# Fitting a minibinder to FliE from Thermofilum

A tryptophan on a target helix marks one end of this binding site. From there the surface runs across a largely hydrophobic helical patch to the edge of a β-sheet. The target is the Thermofilum protein annotated as flagellar hook-basal body complex protein FliE, and its partner is a 74-residue minibinder.

Target sequence: MIRLESLRECTLPLVVLVTGMPGSGKSVVSEAAKRVGYSVVRMGDVVREIAAELGRQATDESLGDVALCIRAEHGMDVVARLTLHKACMDYRNTPIVVEGVRNLEELEFFKNHALKCYLVAVHASPQTRFSRLSTRGRSDDPRSWEDFVRRDLRELKMGLGSVIALADVVLINEGKTLEQFVEEAAKVLSEILRRHNHAQA

Starting binder: QVYDLSSVEDVRRLARSIIDSAFPEAGQERYREELMREVDEVLEKRAGKSLRDLAIYALGSLFVAIYAIKSSLR

Computed backbone of the complex, before any changes:
Amino acid sequence: MIRLESLRECTLPLVVLVTGMPGSGKSVVSEAAKRVGYSVVRMGDVVREIAAELGRQATDESLGDVALCIRAEHGMDVVARLTLHKACMDYRNTPIVVEGVRNLEELEFFKNHALKCYLVAVHASPQTRFSRLSTRGRSDDPRSWEDFVRRDLRELKMGLGSVIALADVVLINEGKTLEQFVEEAAKVLSEILRRHNHAQA
Amino acid sequence: QVYDLSSVEDVRRLARSIIDSAFPEAGQERYREELMREVDEVLEKRAGKSLRDLAIYALGSLFVAIYAIKSSLR
Repeated sequence: MIRLESLRECTLPLVVLVTGMPGSGKSVVSEAAKRVGYSVVRMGDVVREIAAELGRQATDESLGDVALCIRAEHGMDVVARLTLHKACMDYRNTPIVVEGVRNLEELEFFKNHALKCYLVAVHASPQTRFSRLSTRGRSDDPRSWEDFVRRDLRELKMGLGSVIALADVVLINEGKTLEQFVEEAAKVLSEILRRHNHAQA
Repeated sequence: QVYDLSSVEDVRRLARSIIDSAFPEAGQERYREELMREVDEVLEKRAGKSLRDLAIYALGSLFVAIYAIKSSLR
């Protein structure tokens, strides 16, 4: 069971939230952020940690079930609260990227716990994302277009489409090389940090 | 390729890009036109609403509408 009363809460100077549909390339943006000087916290890692404590396997279905159940029991922002706790406990005076915001409650939670908060969405078309996930061939990747669509619709039903719609910046991750996309992501992340540092002066 | 969503026109441009990426072939023009018409109707009907509301209504539902069309093509 999650013990919410012991969670650390702090106000972070700068948080950049990274969101997007499965297979869009959120992790590429998070890796670019490390190169720019951000620390990264992944909401998916928080869910995996809880699933492990519950004795659940780290399959897509199991992690999805855990994520749904804990939000139903503790509120739609529970993963955001746990993620903030982790970020606050490990804070090292660096700007923070949080990867994996999925609903409006989580977005508002981070906005209320950061002095500056930006939302970056990563986009790629359904066919591109399906191709990327199918090429991976992992056991939790979709086995058919129908499975892929069901997963996407589940994410949209949870609120992901509304989060993407409210992005401050949208990065298109298709029709370009990986190197080109990494450079675009790094440029956006560097500009956000530069504006933050300028405002602090 | 980087979209900064600060106006209704930015919402329209992003919607266009999402639609074009989902239906990239010459034979798919009617789907692109239909979806863009739906986006424009939302933006027109809700003139005077906040940019937040317009973005949610226009873009948030667009992803689902794309799958409705792609499913009917099967």

All structures and effects here are predicted by a structural model and, though plausible, have not been measured.

At the start, binder Tyr67 and Lys70 lie against that tryptophan, Trp145, and their helix, helix 3, also covers target Leu156, Ala165 and Leu166. The binder's N-terminal strand pairs with target Val170 and Ile172, while helix 1 passes target His123. Each variant is made from, and compared with, the best design so far, called the template.

## Leu5Met

Replacing binder Leu5 with methionine makes predicted binding far stronger. In the loop just after the strand, leucine only grazes target Ala165, Ala167, Asp168 and Val170. Methionine settles against the last three and forms a backbone hydrogen bond with Asp168, although binder Ser21 loses its hydrogen bond to target His123.

The flexible, unbranched side chain probably lets the main chain come close enough to extend the strand pairing. This variant becomes the template.

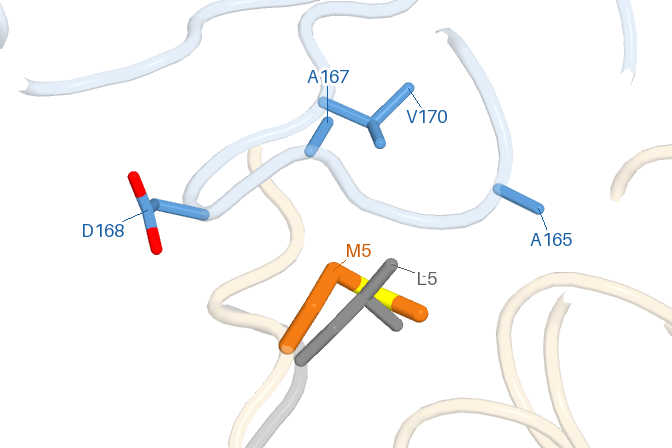
Leu5Met, with the old side chain in gray, the new one in orange, and target Ala165, Ala167, Asp168 and Val170 in blue. Dashes in these pictures mark polar contacts in a single prediction; the discussion ignores those that don't recur across predictions.

## Gln1Lys and Val64Thr

Together, Gln1Lys and Val64Thr leave computed binding about level. At the binder's N-terminus, lysine keeps the backbone pairing with target Ile172 and adds packing there, but a hydrogen bond to target Glu184 goes. On helix 3, threonine skims target Leu156 much as valine does.

Contacts with target Gln127, Arg129 and Ser162 also lapse, at little apparent net cost. The template is unchanged.

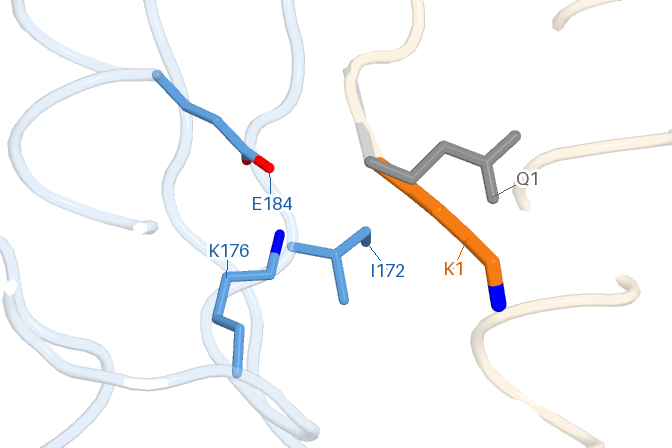
Gln1Lys beside target Ile172, Lys176 and Glu184.

## Met5Val

The predicted effect of Met5Val is strongly negative. Where binder Met5 fits against target Ala167, Asp168 and Val170, valine leaves the binder with no reliable placement. Valine is short and branches next to the backbone. Since leucine also does worse than methionine, reach and flexibility seem to matter here beyond hydrophobicity alone. Met5 stays.

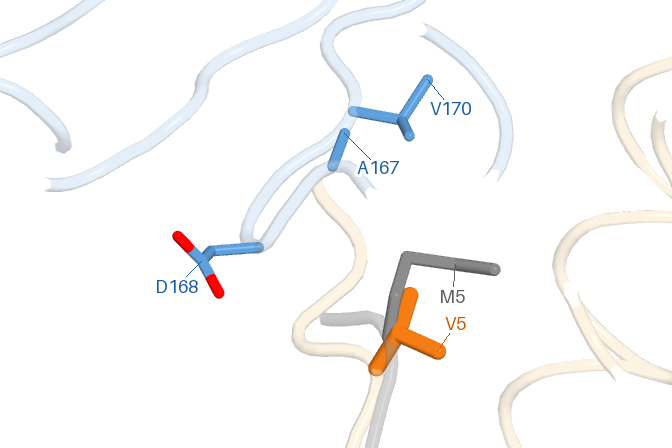
Met5Val with target Ala167, Asp168 and Val170.

## Arg52Met and Arg74Leu

Computed binding goes down sharply with Arg52Met and Arg74Leu. In the template, Arg52 on helix 3 rests on target Leu166, and the terminal Arg74 brushes target Trp145. The variant's bound arrangement is uncertain.

Both replacements trade a positive charge for a hydrophobic group. Arg52 forms a salt bridge with target Glu108 in the starting design, so lost charge complementarity is plausible, but neither replacement is tested alone. Both arginines are retained.

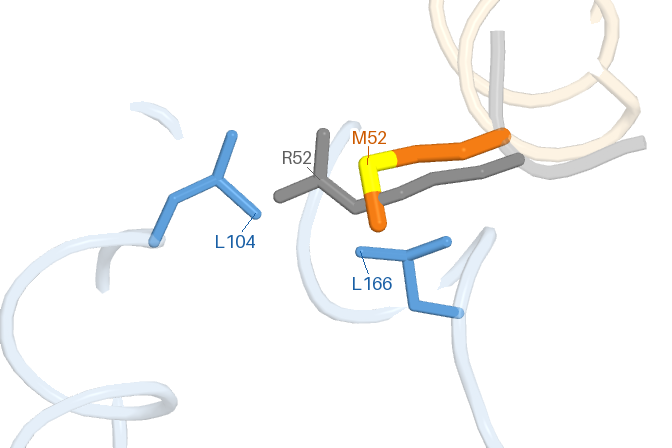
Arg52Met near target Leu104 and Leu166.

## Ile18Thr

With Ile18Thr, predicted binding is much weaker. Isoleucine on binder helix 1 lies against target His123, and with threonine the model finds no convincing complex. A smaller, polar side chain probably covers the histidine less well and may also loosen the binder's own packing. The template keeps Ile18.

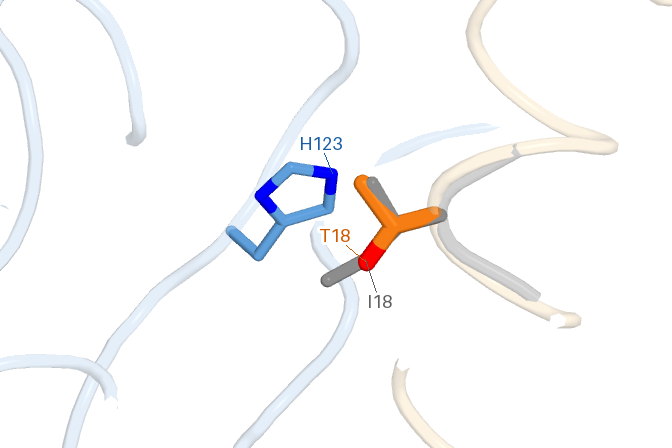
Ile18Thr beside target His123, with the variant laid onto the template's pose.

## Pro24Thr

Pro24Thr makes little difference to predicted binding. In the binder loop after helix 1, either residue has only glancing contact with target Gln127. Elsewhere, binder Val64 gains packing on target Leu156, while binder Ala22 and Ile56 lose contacts with target Gln127 and Ser162. The proline ring appears dispensable, but the replacement is not carried forward.

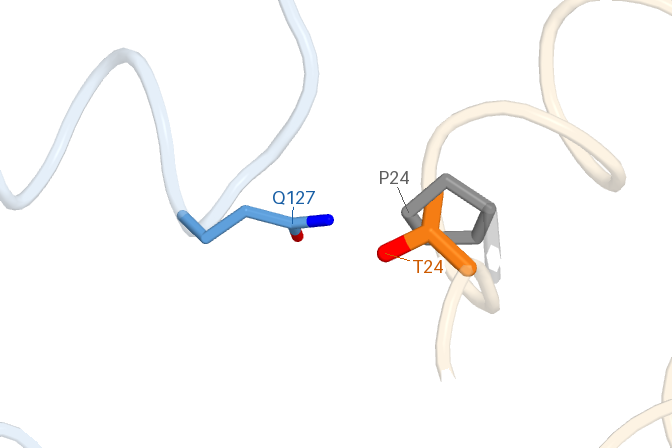
Pro24Thr next to target Gln127.

## Tyr3Arg

Tyr3Arg has a large negative predicted effect. On the binder strand, Tyr3 pairs its backbone with target Val170 and leans on target Ile172. With arginine, the binder cannot be placed with confidence.

Arginine could in principle make the same backbone bond, so the likelier problem is exchanging an aromatic ring for a charge beside hydrophobic residues. Tyr3 remains.

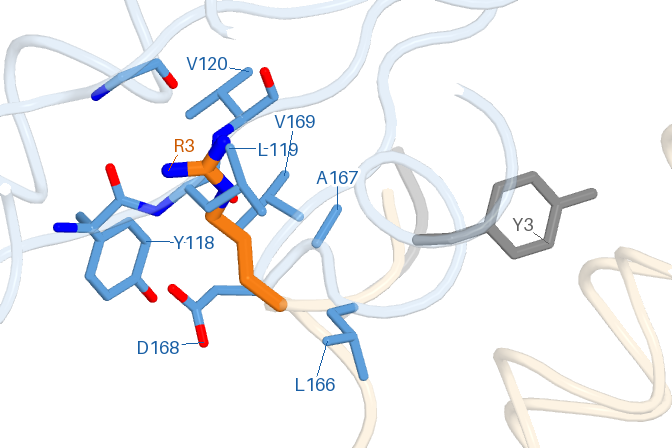
Tyr3Arg laid onto the template's pose, with target Leu17, Tyr118 to Val120, and Leu166 to Val169.

## Pro24His

Histidine in place of binder Pro24 sends computed binding far down. The proline only skirts target Gln127, yet the variant has no dependable docking. The contacts do not explain this. Because threonine is tolerated, the cause may be histidine's bulk or chemistry more than the loss of proline. The template stands.

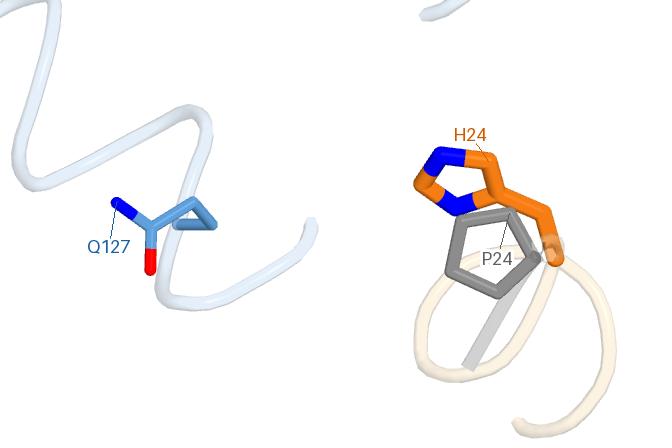
Pro24His next to target Gln127.

## Leu14Trp

Predicted binding is far weaker with Leu14Trp. Leucine reaches from binder helix 1 to target Val170, which binder Tyr3 and Met5 also contact. The tryptophan variant yields no trustworthy complex, perhaps because an indole ring is too large for this shared space. Leu14 is kept.

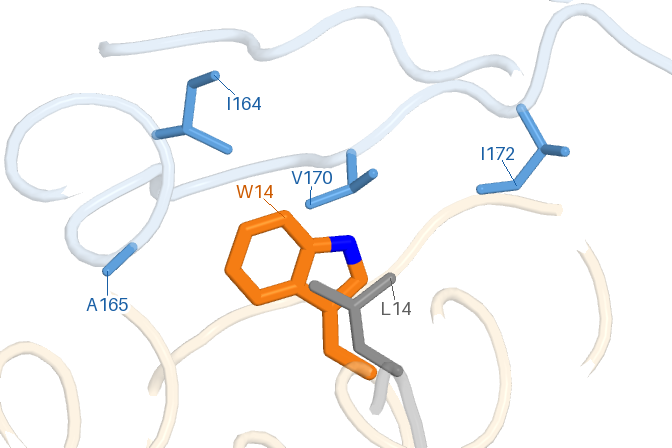
Leu14Trp among target Ile164, Ala165, Val170 and Ile172.

## Ser17Pro and Val64Ile

Combining Ser17Pro with Val64Ile lowers computed binding steeply. Proline on helix 1 sits more closely against target Ile172 than serine does, and isoleucine on helix 3 remains marginal, near target Leu153. Binder Ser21 and Ser71 gain hydrogen bonds to target His123 and Trp145.

However, binder Gln1 loses its pairing with target Ile172, and binder Val2 comes off target Leu171 and Val188. Proline may distort the helix and dislodge the strand, though Val64Ile could contribute. Neither is adopted.

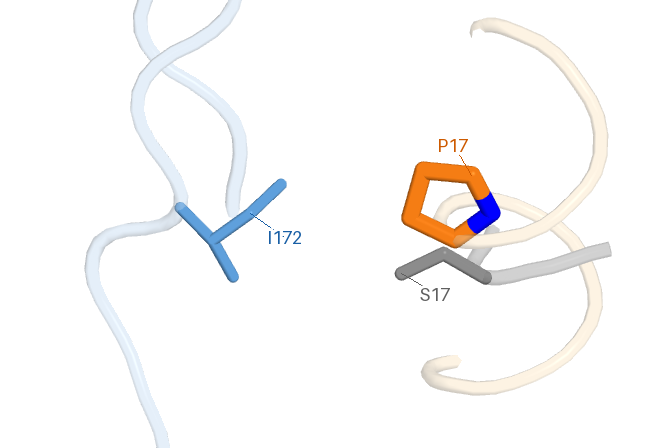
Ser17Pro beside target Ile172.

## Ile18Asn and Ala22Tyr

For Ile18Asn with Ala22Tyr, both on helix 1, the predicted effect is heavily negative. The binder docks differently. Position 18 moves from target His123 to Pro126. Position 22 gives up a backbone hydrogen bond to target Gln127, instead bonding to Arg129 and Asp152 and packing against Val149, Asp152 and Leu153.

Binder Tyr67 occupies that patch in the template, so the new tyrosine may compete for it while asparagine weakens the original seating. Their shares cannot be separated, and both are dropped.

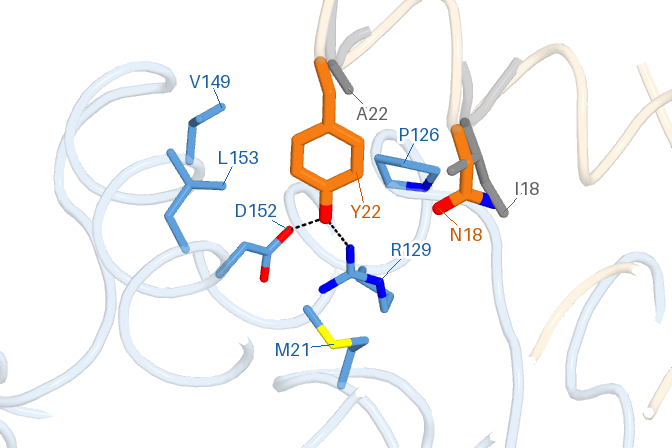
Ala22Tyr and Ile18Asn, with the old binder laid onto the new pose, near target Met21, Pro126, Arg129, Val149, Asp152 and Leu153.

## Gln1Asp and Val2Met

Gln1Asp and Val2Met together greatly weaken predicted binding. In the template, Gln1 hydrogen-bonds to target Ile172 and Glu184, and Val2 nestles against target Leu171 and Val188. No well-defined complex emerges for the variant. Aspartate might be repelled by Glu184, or methionine might be too long for the valine's niche. The template is left alone.

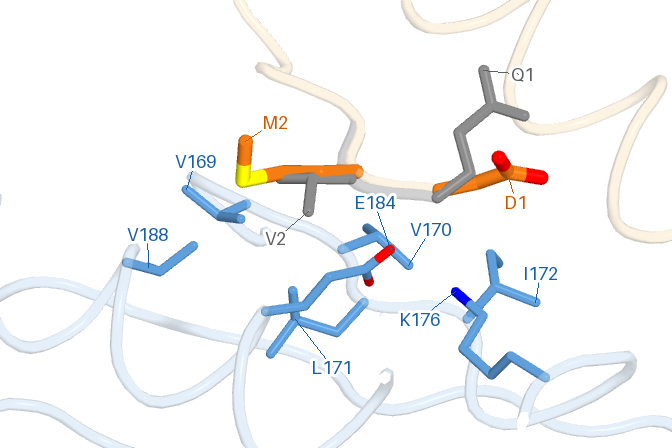
Val2Met and Gln1Asp with target Val169 to Ile172, Lys176, Glu184 and Val188.

## Asp4Tyr and Ser71Glu

Computed binding goes up with Asp4Tyr and Ser71Glu. On the binder strand, aspartate hardly reaches target Asp168 and Val169, whereas tyrosine packs against Val169. On helix 3, serine has no lasting target contact, and glutamate just reaches target Trp145 and Val149. Binder Val64 also gains packing on target Leu156, while binder Tyr67 loses its hydrogen bond to target Arg129.

Covering Val169 and removing a negative charge near Asp168 could explain the gain, but glutamate, which suits a helix better than serine, may help too. Both replacements enter the template.

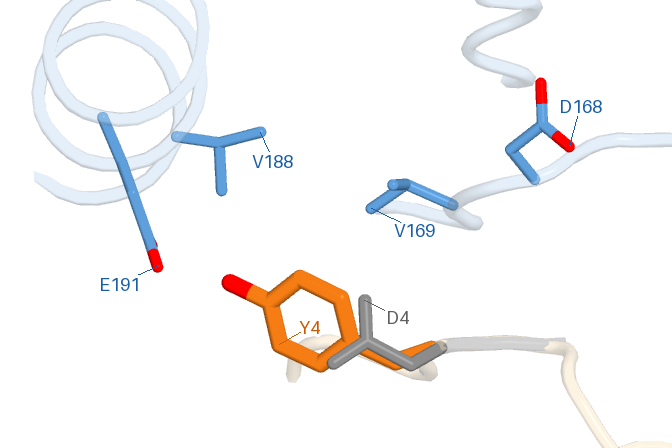
Asp4Tyr with target Asp168, Val169, Val188 and Glu191.

## Ala22Met and Phe63Val

The pair Ala22Met and Phe63Val makes predicted binding much weaker. Binder Ala22 sits lightly against target Ser125, Pro126 and Gln127, while Phe63 on helix 3 covers target Leu156, Gly161 and Ile164. The variant's position on the target is unresolved. Valine probably leaves a hydrophobic gap, and methionine may crowd its neighbours; either could be responsible. Neither is kept.

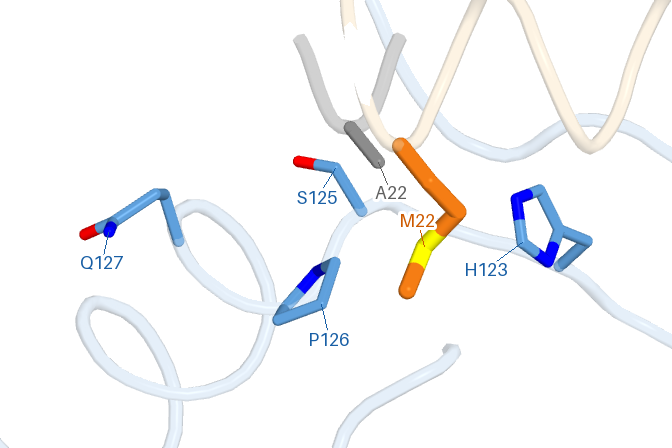
Ala22Met near target His123, Ser125, Pro126 and Gln127.

## Gln1Gly and Val2Thr

With Gln1Gly and Val2Thr, the predicted effect is roughly neutral. Glycine preserves the backbone pairing with target Ile172, suggesting that binder position 1 needs no side chain. Threonine, similar in shape to valine, still meets target Leu171 but no longer packs against Glu184 or Val188. The template stays as it is.

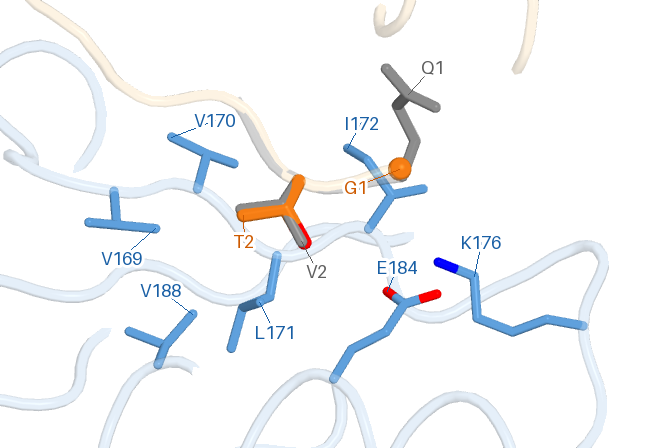
Val2Thr and Gln1Gly with target Val169 to Ile172, Lys176, Glu184 and Val188.

## What this target wants from a binder

The best design carries Leu5Met, Asp4Tyr and Ser71Glu, and its predicted binding is far stronger than that of the start, with a confidently modelled interface.

Final binder: QVYYMSSVEDVRRLARSIIDSAFPEAGQERYREELMREVDEVLEKRAGKSLRDLAIYALGSLFVAIYAIKESLR

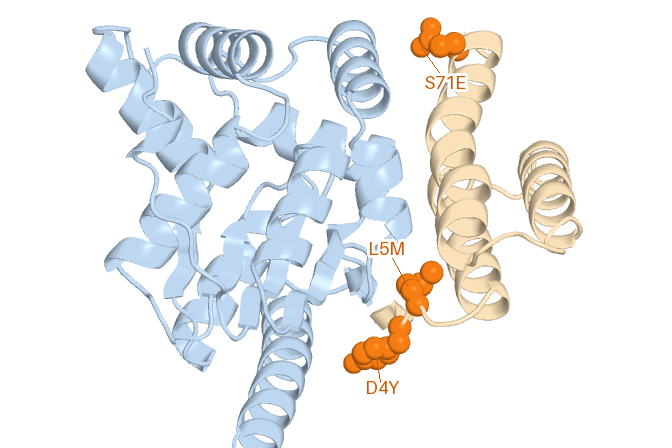
The final complex, with the target in pale blue, the binder in pale orange and the side chains that differ from the start as orange spheres.

The predictions favor a binder whose N-terminal backbone pairs with target Ile172, Val170 and Asp168. Along that stretch they prefer a compact residue at position 2, tyrosine at 3 and flexible methionine at 5, the only gain traced to a single replacement. Tyr4 is favored in combination with Glu71.

On helix 1, the preference is for medium-sized aliphatic side chains, with Leu14 on target Val170 and Ile18 on target His123. Helix 3 supplies aromatics, with Phe63 over target Leu156 and Ile164, and Tyr67 against target Trp145 and hydrogen-bonded to Asp152. Binder Arg52 and Arg74 form salt bridges with target Glu108 and Glu146. These aromatic and arginine roles rest on modelled contacts and, at most, paired replacements.

The predictions argue against valine at binder position 5, arginine at 3, great bulk at 14, small polar residues at 18 and histidine at 24. Less directly, they discourage proline within helix 1, large residues at 22, and Asp1 together with Met2. New contacts elsewhere seem to count for little when the strand pairing comes loose.